# Nanobody variants against a molybdopterin synthase sulfur carrier subunit

The starting design is a 116-residue nanobody modelled with its CDR2 and CDR3 loops against a strand and a helix of the molybdopterin synthase sulfur carrier subunit from Gammaproteobacteria. All structures and binding effects described here are computed, not measured in a laboratory.

Target: MVEVLFFARIREQLGVDRLSLALPSAPINLQQFKQYLIENNDPSWAEVLLADNVVKAVNQEVVDDNHCLSEGDEIAFFPPVTGG

Starting design: QLQLVESGGGLVQAGGSMRLSCAASGTIENYAVGWHRQAPGKQRELVAKIRRKLIKYDDSVKGRFTISRDNTKNTVYLQMNSLKVEDTAVYYCAASEGMGRPPAYWGQGTQVTVSS

Folding the sequences together gives this model.
Amino acid sequence: MVEVLFFARIREQLGVDRLSLALPSAPINLQQFKQYLIENNDPSWAEVLLADNVVKAVNQEVVDDNHCLSEGDEIAFFPPVTGG
Amino acid sequence: QLQLVESGGGLVQAGGSMRLSCAASGTIENYAVGWHRQAPGKQRELVAKIRRKLIKYDDSVKGRFTISRDNTKNTVYLQMNSLKVEDTAVYYCAASEGMGRPPAYWGQGTQVTVSS
Repeated sequence: MVEVLFFARIREQLGVDRLSLALPSAPINLQQFKQYLIENNDPSWAEVLLADNVVKAVNQEVVDDNHCLSEGDEIAFFPPVTGG
Repeated sequence: QLQLVESGGGLVQAGGSMRLSCAASGTIENYAVGWHRQAPGKQRELVAKIRRKLIKYDDSVKGRFTISRDNTKNTVYLQMNSLKVEDTAVYYCAASEGMGRPPAYWGQGTQVTVSS
């Protein structure tokens, strides 16, 4: 299982602060993971999660979309600036 | 109109286990389906919710409760382990149109009583 956290404006736009899910069996990077989240819920999540200014962190380290995920990871999405 | 019927509630000793079922009158594949509970004198609160591969748990039940679904039976289950007296409540099944959306359909509820 991985844990996904949504903070600040992202949390407000999606209506949820935290989710749990199993990764698919194939290796997956963060770009593919965002698409996986969208397909498992609501297409409106695309305009929020795929926005260029969304900051992503895995296990408390900021990463880019090519970062590969593992079971037990904590993935966080938040806006790029303080305030919100 | 989707109808939801809970079953599996009853009396159980603290530390025990119980499984609740929520049977739907139609397909639940595209709904987020979950459980809320209401203890005497308290507000109804989310316990757990599932849509496809996405799961949300309330912090008070995480690690003790497991939500699952069987799309072929249009049924959602709540496995409750390590039950505590504070888990005593009426448990309601609810369905919404997404993980971030409020419930649109509610069941009638099933009583769960945990004795010390």

Numbering is sequential along each chain and follows no antibody scheme. In CDR2, Ile55 pairs its backbone with that of target Ser20, and Leu54 rests among target Leu19, Leu21, Asn40, Asn41 and Trp45. Binder Arg51, Arg52, Lys53 and Met99 hydrogen-bond to the end of the target helix, from Glu39 to Asn41. Binder Lys56, Lys62 and Arg101 form salt bridges with target Asp17, Glu3 and Asp42, respectively.

Each mutant is compared with the parent sequence, the best design up to that point.

## Glu29→Asp + Lys56→Arg + Ala104→Asp

If these replacements are made, binding is predicted to be better. Arg56 keeps the salt bridge to target Asp17 and also lies against Arg18, while binder positions 29 and 104 make no lasting contact before or after. Elsewhere, binder Asp59 gains a salt bridge to target Arg18. Arg56 is a plausible contributor, but its effect is not isolated. This mutant becomes the parent sequence.

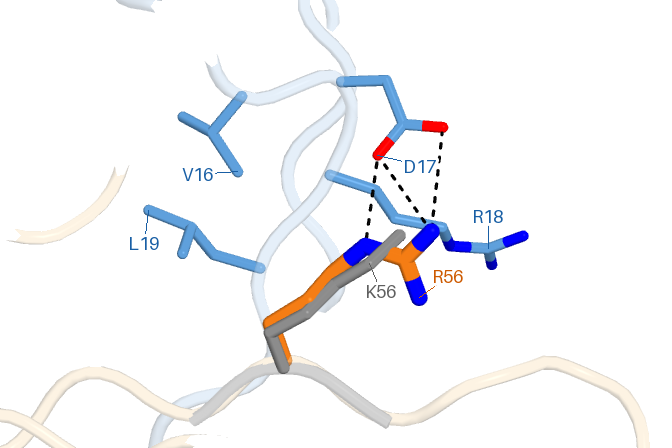
Lys56→Arg beside target Val16 to Leu19, with the old side chain gray, the new one orange and target residues blue. Each close-up shows one of several predicted models, with close polar atoms joined by dashes; the text counts only contacts that most of the models share.

## Arg51→Tyr + Met99→Arg

Owing to this pair, the modelled complex weakens greatly. Both original residues hydrogen-bond to target Asn41, and the mutant cannot be placed reliably. Disturbing this shared anchor from both loops may be the cause. The parent sequence is kept.

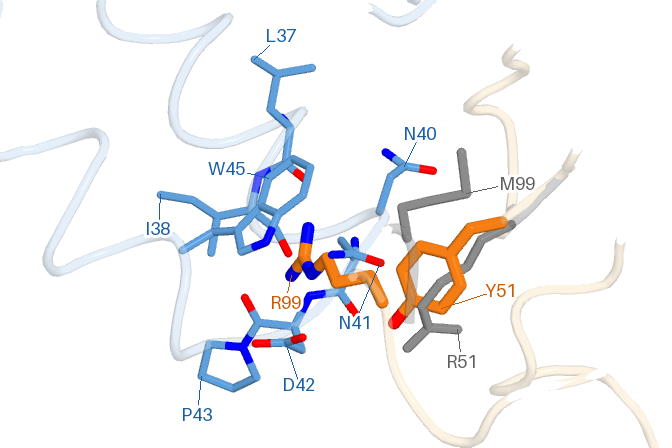
Arg51→Tyr + Met99→Arg, overlaid on the parent pose near target Asn40, Asn41, Asp42 and Trp45.

## Arg51→Lys + Lys53→Val

Through these replacements, the binder's predicted affinity rises. Lys51 keeps the hydrogen bond to the backbone of target Asn41. Val53 gives up a hydrogen bond to target Asn40 but still touches it and Tyr36, and adds Leu21. A compact nonpolar side chain probably suits this partly hydrophobic patch, though the credit cannot be divided. Both replacements are carried forward.

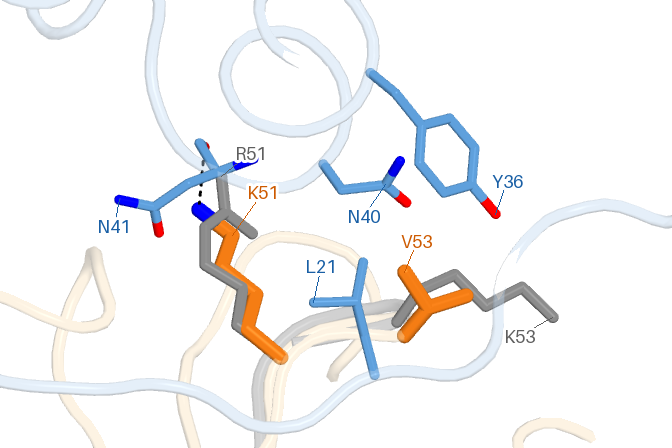
Arg51→Lys + Lys53→Val with target Leu21, Tyr36, Asn40 and Asn41.

## Arg56→Tyr + Gly98→Tyr

This pair appears beneficial to predicted binding. Tyr56 forgoes the salt bridge to target Asp17 and lies across Val16 and Arg18. In CDR3, Tyr98 covers target Asn41 and Asp42, where glycine only grazes Asn41. The rings may help by burying more surface. Both enter the parent sequence.

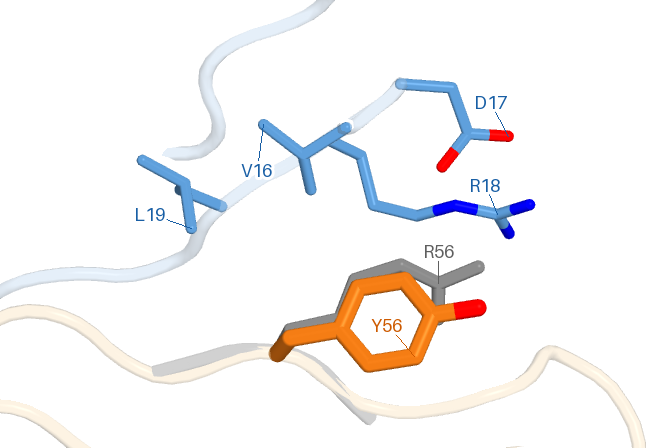
Arg56→Tyr with target Val16, Asp17, Arg18 and Leu19.

## Ile55→Ser + Gly100→Trp

These replacements in the binder sharply weaken computed binding, and no dependable pose remains. Serine could keep the backbone bond to target Ser20, but it favors an extended strand less than isoleucine does. Gly100 skims target Leu14, Gly15 and Val16, where tryptophan may not fit. Neither is retained.

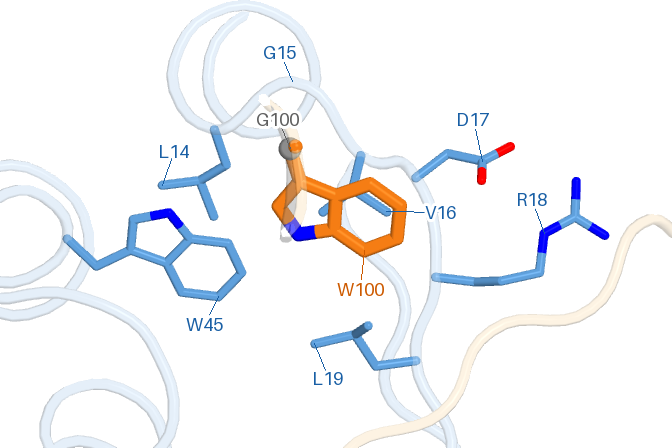
Gly100→Trp, overlaid on the parent pose near target Leu14 to Leu19 and Trp45.

## Met99→Tyr + Gly100→His

If this pair is introduced, binding is expected to be much poorer. Met99 touches target Leu19 and Asn41, bonding to the latter through its backbone, whereas the mutant's placement is uncertain. Two adjacent rings may crowd a space suited to flexible methionine and glycine. The parent sequence stands.

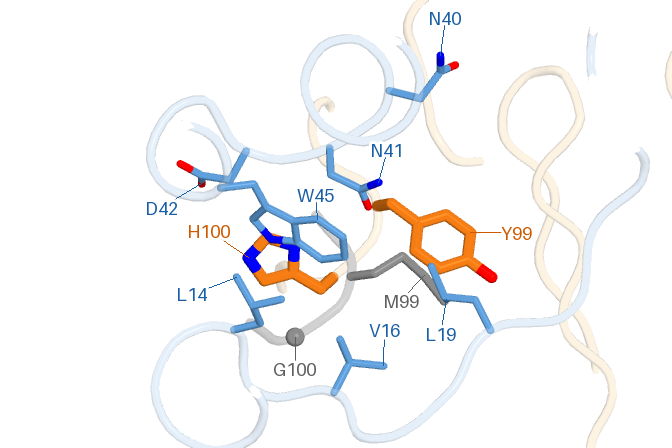
Met99→Tyr + Gly100→His with target Leu14, Val16, Leu19, Asn41 and Trp45.

## Lys51→Gln + Tyr56→Phe

Owing to these replacements, the predicted complex weakens markedly. Gln51 loses the hydrogen bond to the backbone of target Asn41 and only brushes the helix. Phe56 keeps target Arg18 but loses Val16. A positive charge at 51 may suit the exposed carbonyls at the helix end, although the missing tyrosine hydroxyl could also matter. The mutant is set aside.

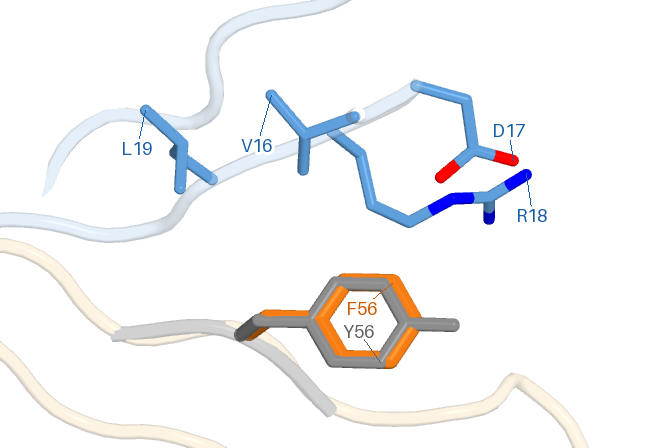
Tyr56→Phe with target Val16 to Leu19.

## Leu54→Ile + Tyr56→Asp

With the binder modified in this way, its computed affinity falls steeply. Ile54 no longer reaches target Leu21. Asp56 exchanges the ring's contacts with target Val16 and Arg18 for Leu19, and brings a negative charge close to Asp17. Repulsion and looser packing probably combine, and the parent sequence is unchanged.

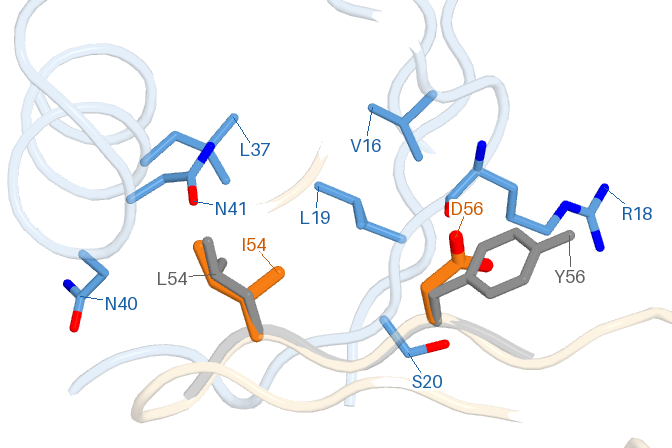
Leu54→Ile + Tyr56→Asp with target Val16, Arg18, Leu19, Asn40 and Asn41.

## Lys51→Arg + Tyr56→Arg + Met99→Ile

This combination appears roughly neutral for predicted binding. Arg51 shifts its hydrogen bond from the backbone of target Asn41 to that of Asn40. Arg56 retains target Val16 and Arg18 and restores the Asp17 salt bridge. Ile99 keeps its backbone bond to target Asn41 and touches Val16 and Leu19. Each seems to fill much the same role as its predecessor, and the parent sequence stays.

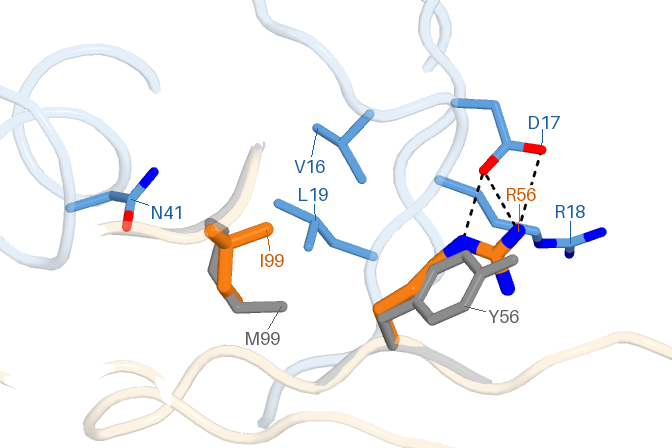
Tyr56→Arg + Met99→Ile with target Val16 to Leu19 and Asn41.

## Lys51→Leu + Gly100→Asn

These replacements weaken modelled binding. Asn100 adds hydrogen bonds to target Asn41 and the Leu14 backbone, and meets Gly15 and Trp45. However, Leu51 cannot reproduce lysine's bond to the target backbone, and binder Arg52 loses its own to target Glu39. The losses along the helix may outweigh the gains, and the pair is dropped.

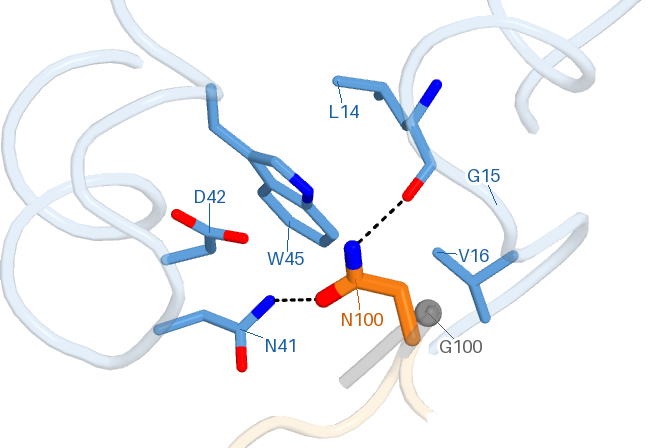
Gly100→Asn with target Leu14, Gly15, Asn41 and Trp45.

## Val53→Tyr + Ile55→Leu

If both are made, binding is predicted to be poorer. Tyr53 only skims target Leu21, Tyr36 and Asn40, against which valine sits closely, suggesting that the ring is too large to settle there. Leu55 preserves the backbone pairing with target Ser20. Neither is carried forward.

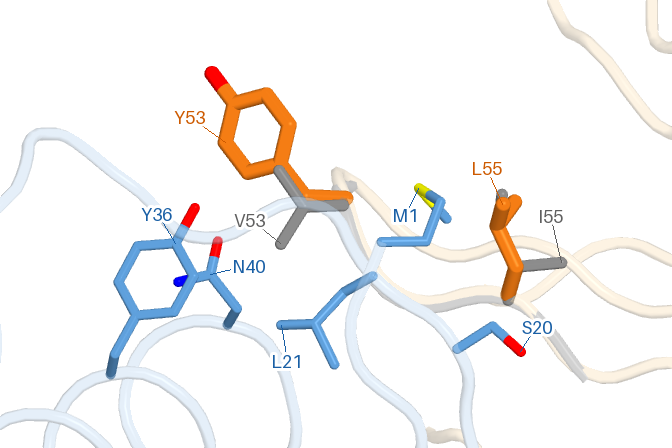
Val53→Tyr + Ile55→Leu with target Ser20, Leu21, Tyr36 and Asn40.

## Val53→Met + Met99→Leu + Gly100→Leu

Owing to this set, the computed complex weakens severely, leaving no trustworthy arrangement. Longer side chains may crowd target Leu21 and Tyr36 at binder position 53, or target Leu14 to Val16 at position 100, but no contacts are available to confirm this. The parent sequence is kept.

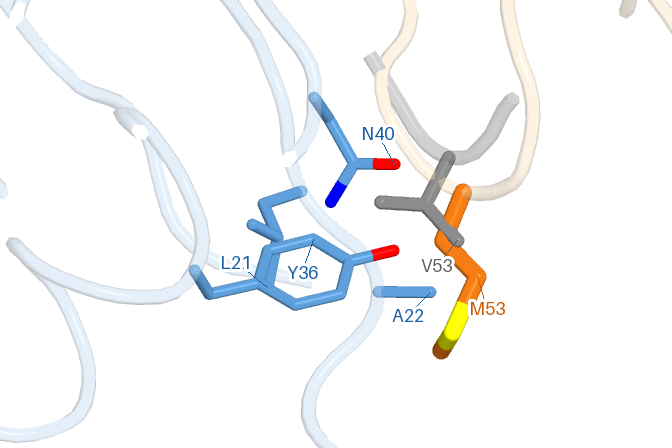
Val53→Met with target Leu21, Ala22, Tyr36 and Asn40.

## Tyr98→Phe + Gly100→Asp

Through this pair, the binder's predicted affinity falls a long way, and its position becomes uncertain. Phe98 retains the ring that meets target Asn41 and Asp42 in the parent sequence. Asp100 is the more drastic change, adding charge near nonpolar target Leu14 and Val16, and may be the greater liability. Both are discarded.

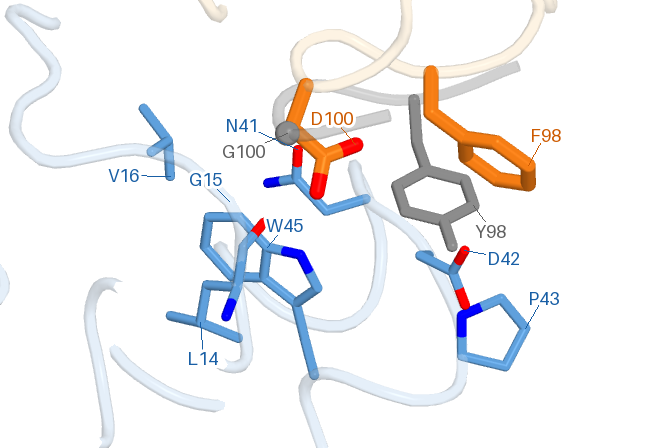
Tyr98→Phe + Gly100→Asp with target Leu14 to Val16, Asn41 and Asp42.

## Val53→Trp + Leu54→Pro + Tyr57→Trp

These replacements appear highly detrimental to predicted binding, and no credible pose emerges. Proline removes the leucine side chain seated against target Leu19 and Leu21 and may distort the neighboring backbone pairing. The tryptophans add bulk at the close-fitting position 53 and at 57, which scarcely reaches target Arg18. The parent sequence stands.

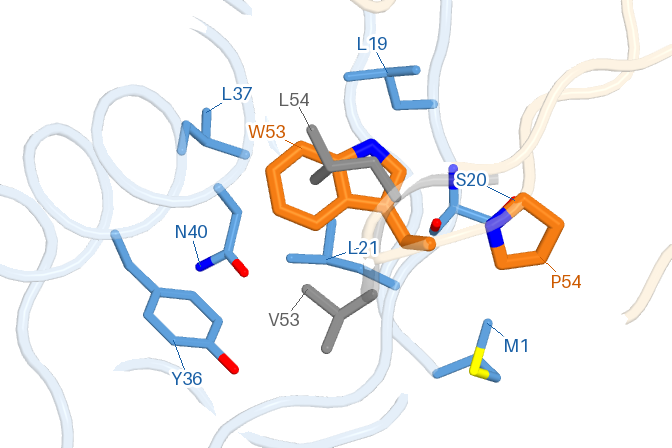
Val53→Trp + Leu54→Pro, overlaid on the parent pose near target Leu19 to Leu21, Tyr36 and Asn40.

## Arg52→Lys + Tyr56→Leu + Tyr98→Gly

This set weakens computed binding. Lys52 loses the hydrogen bond to the backbone of target Glu39, Leu56 keeps target Val16 but not Arg18, and Gly98 gives up the ring's cover of target Asn41 and Asp42. Any of these losses could contribute, and the mutant is not retained.

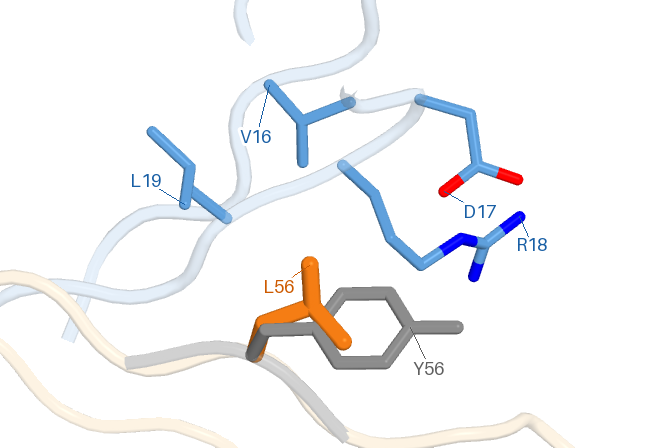
Tyr56→Leu with target Val16 to Leu19.

## Tyr57→Phe + Gly100→Asp

If these replacements are made, binding is expected to be far poorer, with no reliable placement. Tyr57 has only marginal contact with target Arg18. Asp100 again accompanies a conservative ring change and a large loss, which suggests, without proving, that aspartate is poorly tolerated beside target Leu14 to Val16. The parent sequence is kept.

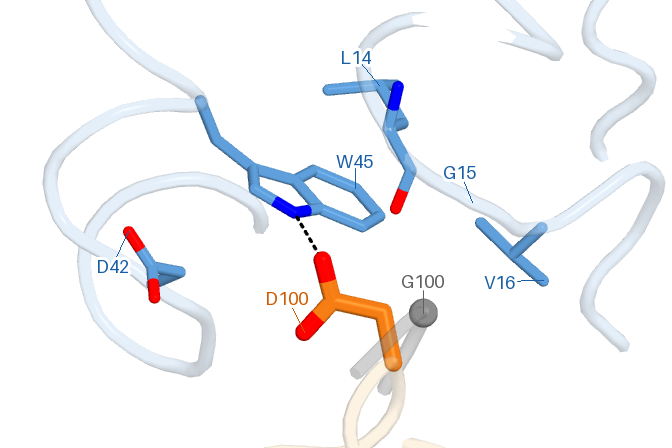
Gly100→Asp with target Leu14 to Val16, Asp42 and Trp45.

## The best design and what the predictions favor

The best design carries Glu29→Asp + Arg51→Lys + Lys53→Val + Lys56→Tyr + Gly98→Tyr + Ala104→Asp. It is predicted to bind far better than the starting design, with a confidently modelled interface.

Final sequence: QLQLVESGGGLVQAGGSMRLSCAASGTIDNYAVGWHRQAPGKQRELVAKIKRVLIYYDDSVKGRFTISRDNTKNTVYLQMNSLKVEDTAVYYCAASEYMGRPPDYWGQGTQVTVSS

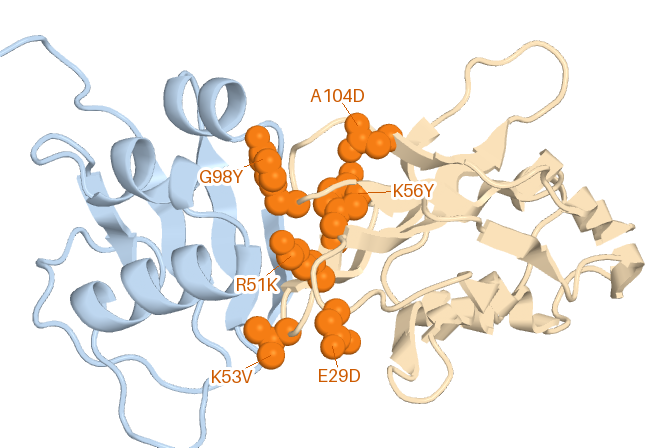
The final complex, with the target pale blue, the binder pale orange and side chains that differ from the start as orange spheres.

Because every mutant combines replacements, preferences at single positions are inferences. In CDR2, the predictions favor lysine or arginine at 51 and arginine at 52 to bond with the backbone at the target's helix end. They favor compact, nonpolar Val53 and Leu54 against the patch around target Leu21, and Ile55 paired with target Ser20. Position 56 suits tyrosine or arginine, either of which can span target Val16 and Arg18. Framework Asp59 and Lys62 add salt bridges to target Arg18 and Glu3.

In CDR3, the predictions favor tyrosine at 98, methionine or isoleucine at 99 with its backbone bonded to target Asn41, and glycine at 100. They disfavor neutral residues at 51, bulk at 53, proline at 54, negative charge at 56, and every side chain tried at 100, especially large or acidic ones.